The target is the transcriptional repressor TraM: MELEDANVTKKVELRPLIGLTRGLPPTDLETITIDAIRTHRRLVEKADELFQALPETYKTGQACGGPQHIRYIEASIEMHAQMSALNTLYSILGFIPKVVVN

The starting binder is a nanobody: EVQLVESGGGVVQPGGSLRLSCAASGFTFSWYIMSWVRQAPGKGPEWVSSIQEDGYWTLYADSVKGRFTISRDNSKNTLYLQMNSLRPEDTALYYCARDYFGGSVESVDVSSQGTLVTVSS

A model of the two together, with the target as the first chain:
């Protein structure tokens, strides 16, 4: 699948990935990108699970802080950082690789 | 808990347009790939379109490219499908779906009950 109708004006790039992946065979770059997609899905599930487990007052912003809230924030940071890297890899690869469901 | 409720189906003449909507709840909508899937009478499910969390990429089945547009409004937890230049072969039950990877029915994990689109002269 290729990047069609993609809105590239909103992406955040991790420029060091351009240098890091320079010269890789396209198949190795695709492997790295597929691994990044799977990792991102795992991080989304983790962050969303932690968000949904917060007391309702935390979800509405009426309360904040404490160990449970910190765990959610840390998971959210990791997930968003992974998405930025993944979007950069899509730009380098030039298409959305197919991920096989086992 | 996870709920997807779609609307906007109906009967339309060939060449017409419809806009489908899907309201999501019970999960953090803006963090998931969302898809439209359709099932024509007597056929299996067919993937139609997918959209990335932030709209960074969209994907379309070849049969709908150039005629259908997927979009989302993360502030309203709503997914849309604008269907233009409708053909009789687009007649199907359309469902919205939460999707792990996009691009196929196999990666869908939750779907709505569906809204019927009938294209007939």
């Amino acid at each position: 699948m290729e990047l069609e109708d993609a809105n590239v004006t909103k992406k955040v790039e991790l420029r060091p990935l351009i240098g890091l992946t320079r010269g890789l065979p396209p198949t190795d770059l695709e492997t790295i990108t597929i691994d990044a997609i799977r990792t991102h899905r795992r991080l989304v599930e983790k962050a969303d699970e932690l968000f949904q487990a917060l007391p309702e007052t935390y979800k509405t912003g009426q309360a904040c802080g404490g160990p449970q809230h910190i765990r959610y924030i840390e998971a959210s940071i990791e997930m968003h950082a992974q998405m930025s890297a993944l979007n950069t890899l899509y730009s380098i690869l030039g298409f959305i690789p197919k991920v096989v469901v086992n | 808990e996870v709920q997807l409720v779609e609307s906007g189906g109906g009967v339309v003449q060939p060449g017409g347009s419809l806009r489908l909507s899907c309201a999501a709840s019970g999960f953090t909508f803006s963090w998931y790939i969302m898809s439209w899937v359709r099932q024509a009478p007597g056929k299996g499910p067919e993937w139609v379109s997918s959209i990335q969390e932030d709209g960074y990429w969209t994907l379309y089945a070849d049969s709908v490219k150039g005629r259908f547009t997927i979009s989302r409004d993360n502030s309203k937890n709503t997914l849309y499908l604008q269907m233009n230049s409708l053909r009789p072969e687009d007649t199907a039950l359309y469902y919205c779906a939460r999707d792990y990877f996009g691009g196929s029915v196999e990666s869908v994990d939750v779907s709505s009950q569906g809204t019927l689109v009938t294209v007939s002269s």

The site combines TraM's helices, including R41, V44, D48, M79, M83 and Y90, with a largely hydrophobic loop from I96 to V101. Initially, binder T28, W31 and Y32 gather around target D48, binder W57 rests against target Y90 and I96, and binder F101 meets target I37, R41, V99 and V101. Numbering is sequential along each chain and follows no antibody scheme. All structures and binding effects here are computed, not measured, and may be mistaken.

## Round 1: S107L

Problem: What does S107L do at the edge of the interface?

Solution: It brings a predicted loss. Serine grazes target V101, whereas leucine finds no steady partner. The binder shifts and its E53 loses a salt bridge to target R41, suggesting that the added bulk is awkward to accommodate.

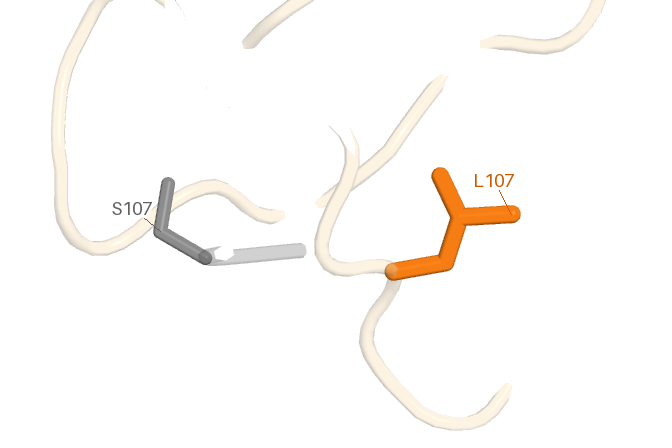
S107L with the old binder laid onto the new pose; old side chains are gray, new ones orange and target residues blue, though none is close enough to draw here. Throughout, dashed lines are the polar contacts of just the one model drawn; some don't hold up in repeat predictions, and the text doesn't count them.

## Round 2: I33V + T58K

Problem: How does the starting design respond to I33V + T58K?

Solution: The pair is predicted to be neutral and is not kept. The shorter valine gives up isoleucine's contact with target R41, but binder Y32 and D99 engage that arginine, perhaps compensating. Position 58 has no lasting contact either way.

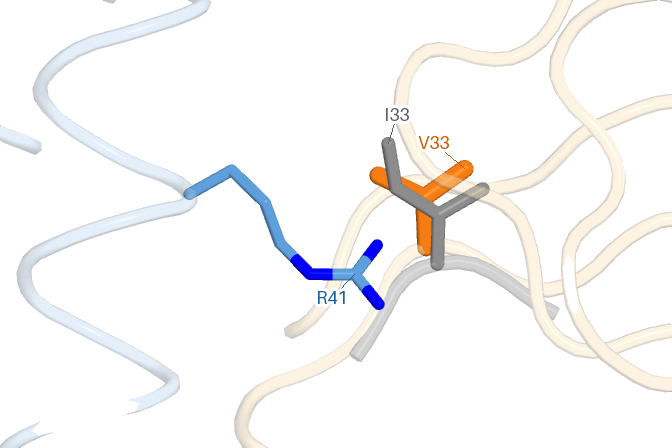
I33V beside target R41.

## Round 3: F101Y

Problem: Does adding a hydroxyl through F101Y matter?

Solution: It is predicted to be tolerated, without a gain, so phenylalanine stays. Tyrosine loses contact with target R41 but still covers I37, V99 and V101. Either ring seems to suit this hydrophobic patch.

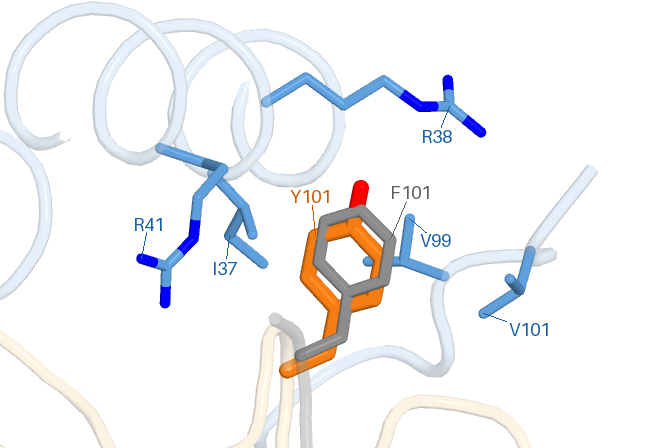
F101Y among target I37, R38, R41, V99 and V101.

## Round 4: Y32D + F101M

Problem: What happens with Y32D + F101M?

Solution: The result is a large predicted loss. Binder Y32 normally lies against target V44 and hydrogen-bonds to D48, which an aspartate might repel. The variant cannot be placed reliably, so methionine's share of the effect is unclear.

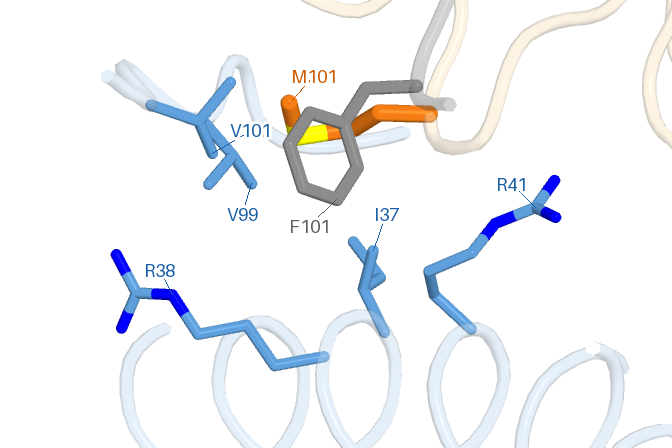
F101M with target I37, R38, R41, V99 and V101.

## Round 5: Y32L

Problem: How does Y32L fare on its own?

Solution: It is predicted to be severely damaging, again leaving the binder's placement uncertain. Leucine is hydrophobic but cannot reproduce tyrosine's hydrogen bond to target D48. The ring, the hydroxyl or both probably matter.

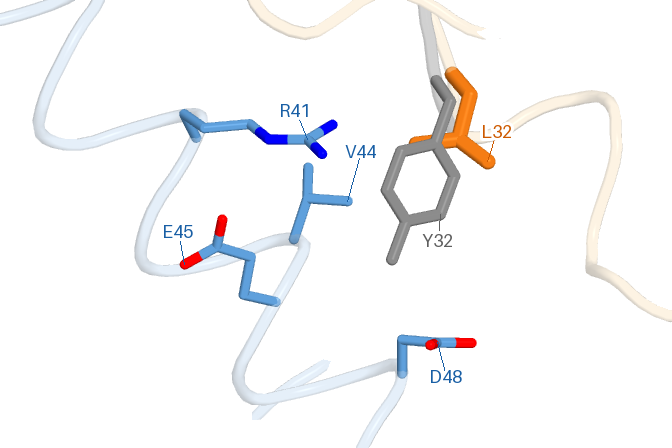
Y32L with target R41, V44, E45 and D48.

## Round 6: W31F + G103Q

Problem: What comes of W31F + G103Q?

Solution: This is a predicted gain and becomes the current lead. The smaller ring at 31 keeps target A47, D48 and M79 while trading Y72 for V44. Where glycine made no steady contact, glutamine hydrogen-bonds to the backbone of target I96 and P97 and leans on K98. An amide suits exposed loop backbone, although neither replacement can be credited alone.

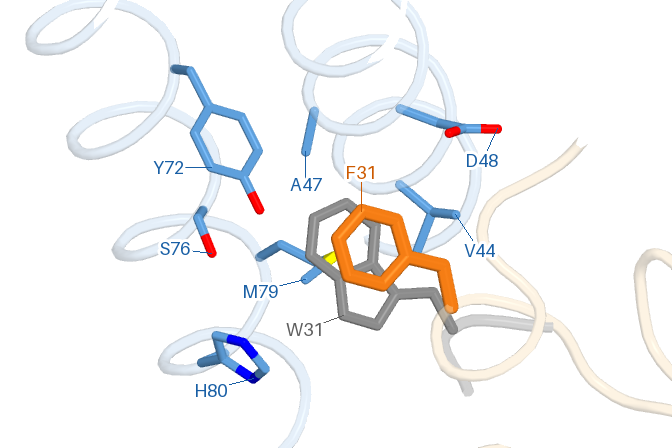
W31F among target V44, A47, D48, Y72 and M79.

## Round 7: D54W

Problem: How does the larger side chain of D54W affect the current lead?

Solution: The variant is expected to be a weaker binder. Aspartate skims target M83 and N87. Tryptophan settles on M83, but binder Q52 loses its own contact there, so the ring may simply displace a neighbor.

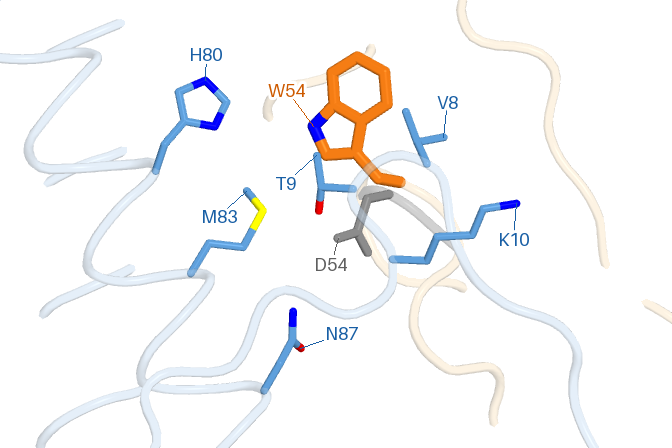
D54W near target V8, H80, M83 and N87.

## Round 8: W57A

Problem: What is the effect of W57A?

Solution: It is computed to be highly unfavorable. Tryptophan spans target Y90 and I96, and alanine holds neither. Binder Q103 also loses its hydrogen bond to I96, suggesting that the broad ring both buries hydrophobic surface and steadies nearby contacts.

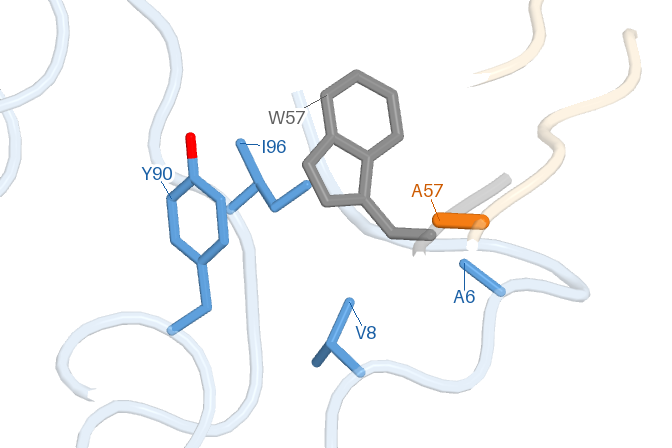
W57A with target A6, V8, Y90 and I96.

## Round 9: D99N + Y100M

Problem: Where does D99N + Y100M leave the design?

Solution: Predicted binding is about the same, and the current lead stands. Either residue at 99 only brushes target R41. Methionine gives up Y100's hydrogen bonds to target R41 and E45 but lies against R41 and V101, possibly an even trade of polar for hydrophobic contact.

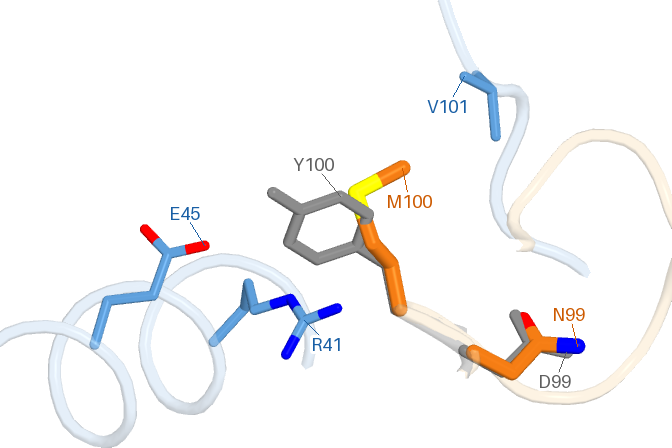
D99N + Y100M near target R41, E45 and V101.

## Round 10: E53A + S104V

Problem: What follows from E53A + S104V?

Solution: The pair is predicted to be beneficial and is carried forward. Alanine surrenders glutamate's salt bridge to target R41 and its contact with M83, but binder D109 now pairs with R41. Valine rests on target K98, which serine only grazed. Either the rearranged charges or the added packing could be responsible.

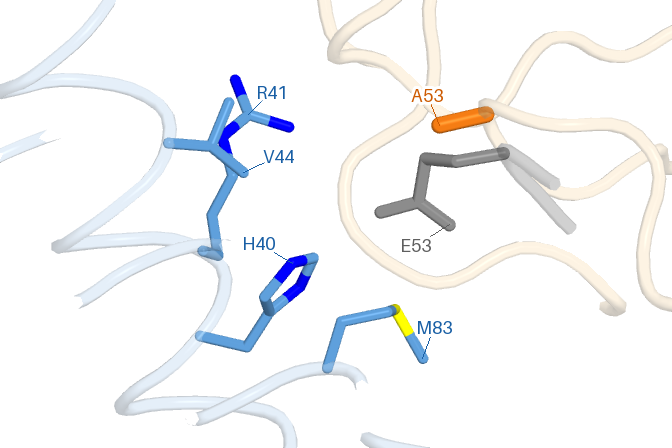
E53A with target H40, R41, V44 and M83.

## Round 11: E106M

Problem: Does exchanging charge for hydrophobicity with E106M make a difference?

Solution: A much weaker binder is expected. Glutamate only brushes target V101, and methionine has no steady contact. The binder moves, separating its Y32 from target R41 and its Y56 from target N87. The contacts at 106 do not explain so large an effect.

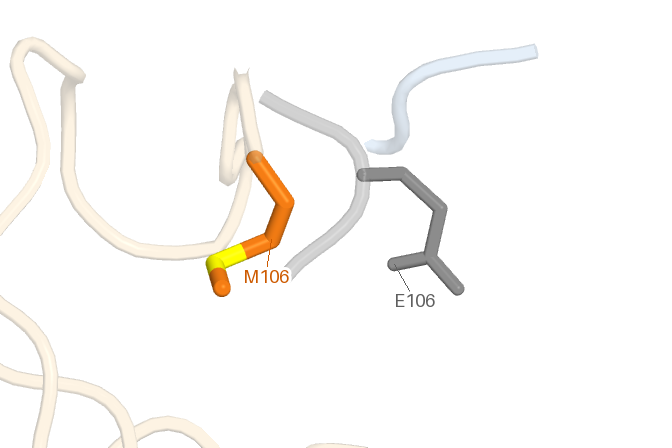
E106M with the old binder laid onto the new pose and no target residue close enough to draw.

## Round 12: T28Q + F101L

Problem: How does T28Q + F101L compare with the current lead?

Solution: It is computed to be unfavorable. Glutamine keeps the backbone hydrogen bond to target D48 and reaches F51, but threonine's side-chain bonds to target D48 and Q52 disappear. Leucine retains target I37 and V99 and adds K98, while losing R38, V100 and V101. Both replacements may contribute.

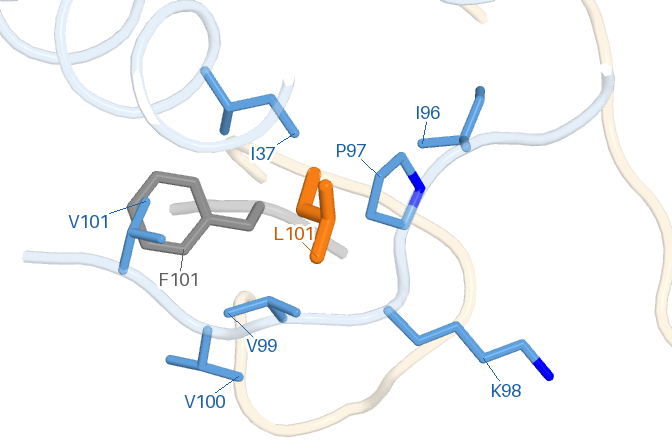
F101L among target I37, K98, V99, V100 and V101.

## Round 13: L59P + D109E

Problem: What does L59P + D109E bring?

Solution: The combination is predicted to be strongly deleterious. Proline loses leucine's contact with target I96, glutamate loses aspartate's salt bridge to target R41, and the binder shifts. Proline may distort its strand, or the longer acid may fit poorly despite having the same charge.

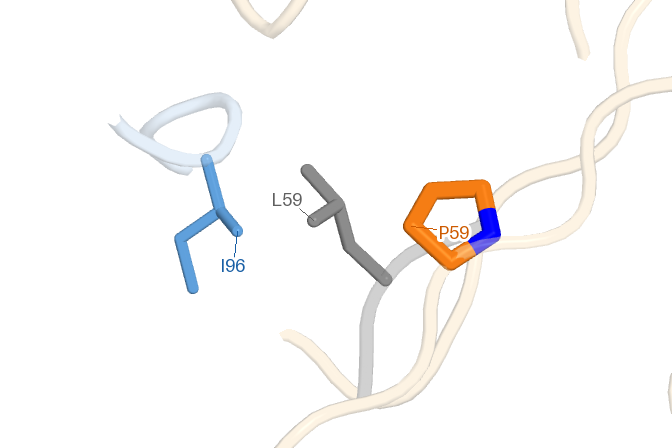
L59P beside target I96.

## Round 14: Y100D + S107G

Problem: Which way does Y100D + S107G move the prediction?

Solution: It produces a large predicted loss. Aspartate abandons tyrosine's contacts with target R41 and V101, glycine loses serine's light touch on the target loop, and the pose changes. An acid near target E45 could be repelled, while glycine could loosen the binder's loop.

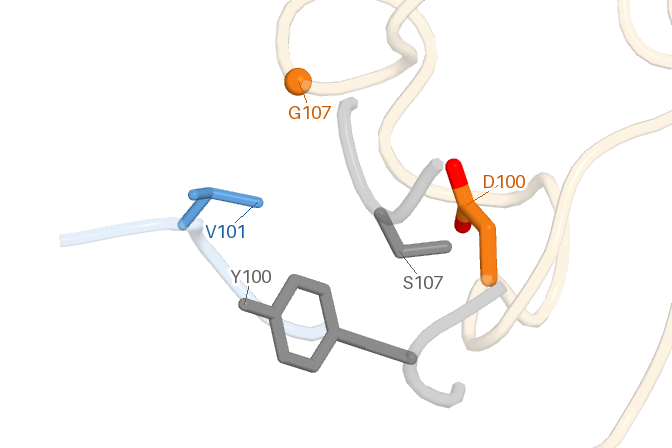
Y100D + S107G near target V101, with the old binder laid onto the new pose.

## Round 15: F101M + Q103F

Problem: How does the design take F101M + Q103F?

Solution: The pair is computed to be very unfavorable. In a shifted pose, M101 makes a backbone hydrogen bond to target V99 but lacks the ring's broad packing. F103 has no polar side-chain group to replace glutamine's bonds to target I96 and P97, and it leaves K98 too. Either loss could matter.

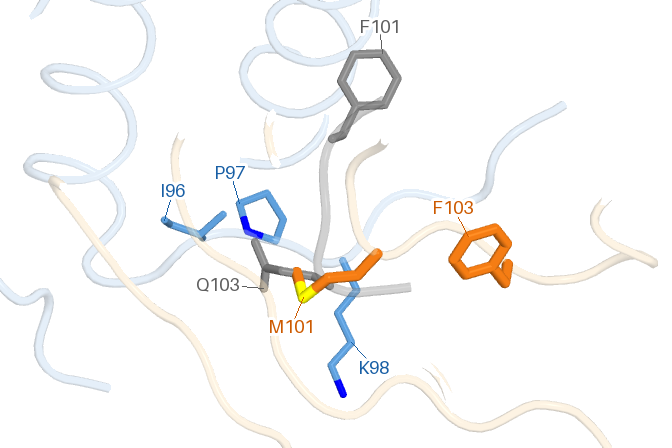
F101M + Q103F near target I96, P97 and K98, with the old binder laid onto the new pose.

## Round 16: Y100R

Problem: What happens when Y100R introduces a positive charge?

Solution: The replacement is predicted to be advantageous and joins the current lead. Arginine stays against target R41 but drops V101. Elsewhere, binder Q52, W57 and F101 gain contacts with target I96, N87 and R41, respectively. Attraction to nearby target E45 might help, but no salt bridge to it appears, so the cause is uncertain.

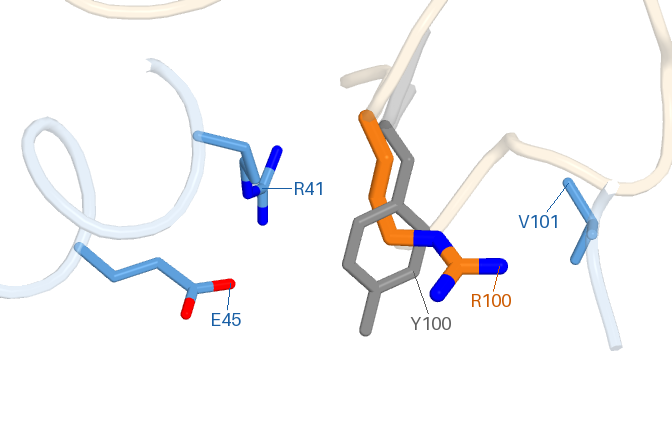
Y100R with target R41, E45 and V101.

## Round 17: F27N + R98S

Problem: What is the result of F27N + R98S?

Solution: It is predicted to be severely damaging, and no dependable binding arrangement emerges. Binder F27 only skims target D48 and Q52, and binder R98 sits near the like-charged target R41, so the contacts offer little explanation. One or both may support the nanobody's own loops.

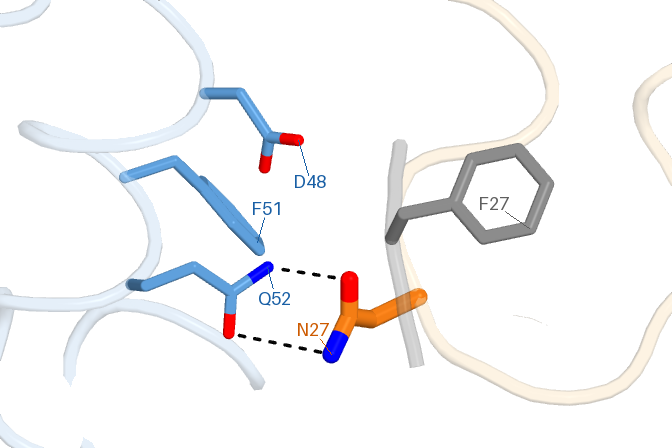
F27N with target D48, F51 and Q52.

## Round 18: Q103Y

Problem: How does Q103Y sit against the target loop?

Solution: It is predicted to be neutral, so glutamine remains. Tyrosine preserves the hydrogen bond to target I96's backbone and the contact with K98, and also rests against I96. Hydrogen-bonding ability may matter more here than exact shape.

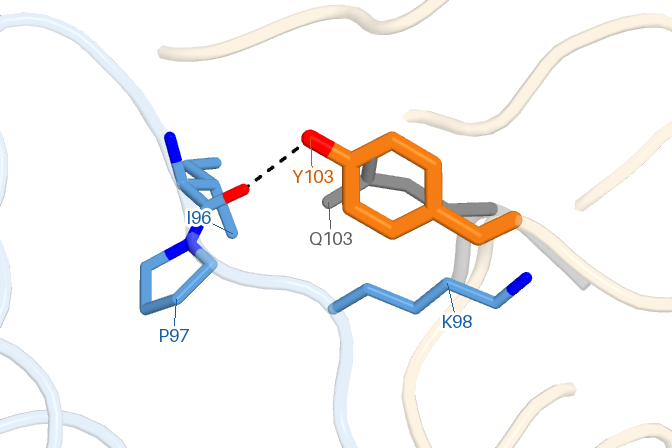
Q103Y beside target I96, P97 and K98.

## The resulting design

The best design comes from round 16, carries W31F + E53A + Y100R + G103Q + S104V, and is expected to be a much stronger binder than the start, with a confidently modelled interface.

Its sequence is: EVQLVESGGGVVQPGGSLRLSCAASGFTFSFYIMSWVRQAPGKGPEWVSSIQADGYWTLYADSVKGRFTISRDNSKNTLYLQMNSLRPEDTALYYCARDRFGQVVESVDVSSQGTLVTVSS

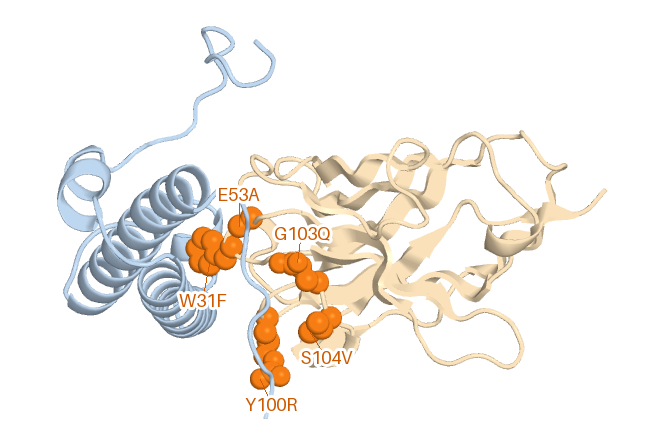
The whole final complex, with TraM pale blue, the binder pale orange and side chains that differ from the start as orange spheres.

## What TraM wants from a binder

The predictions favor aromatic side chains across the site. The clearest cases are binder Y32 against target V44 and D48, and binder W57 against target Y90 and I96. Phenylalanine or tyrosine at binder position 101 suits target I37, V99 and V101, while binder F31 covers target A47 and M79.

Around these rings, they favor arginine at binder position 100 and glutamine or tyrosine at 103 to bond with the target loop's backbone. Evidence from paired replacements also supports binder T28 at target D48, binder D109 at target R41, and the binder combination of A53 and V104.

They disfavor removing the rings at binder positions 32 and 57, or placing large hydrophobic residues at 54, 106 and 107. Proline at 59, aspartate at 100, nonaromatic residues at 101 and the removal of F27 and R98 all accompany predicted losses, though only in pairs. Even a residue with little target contact may be costly to replace.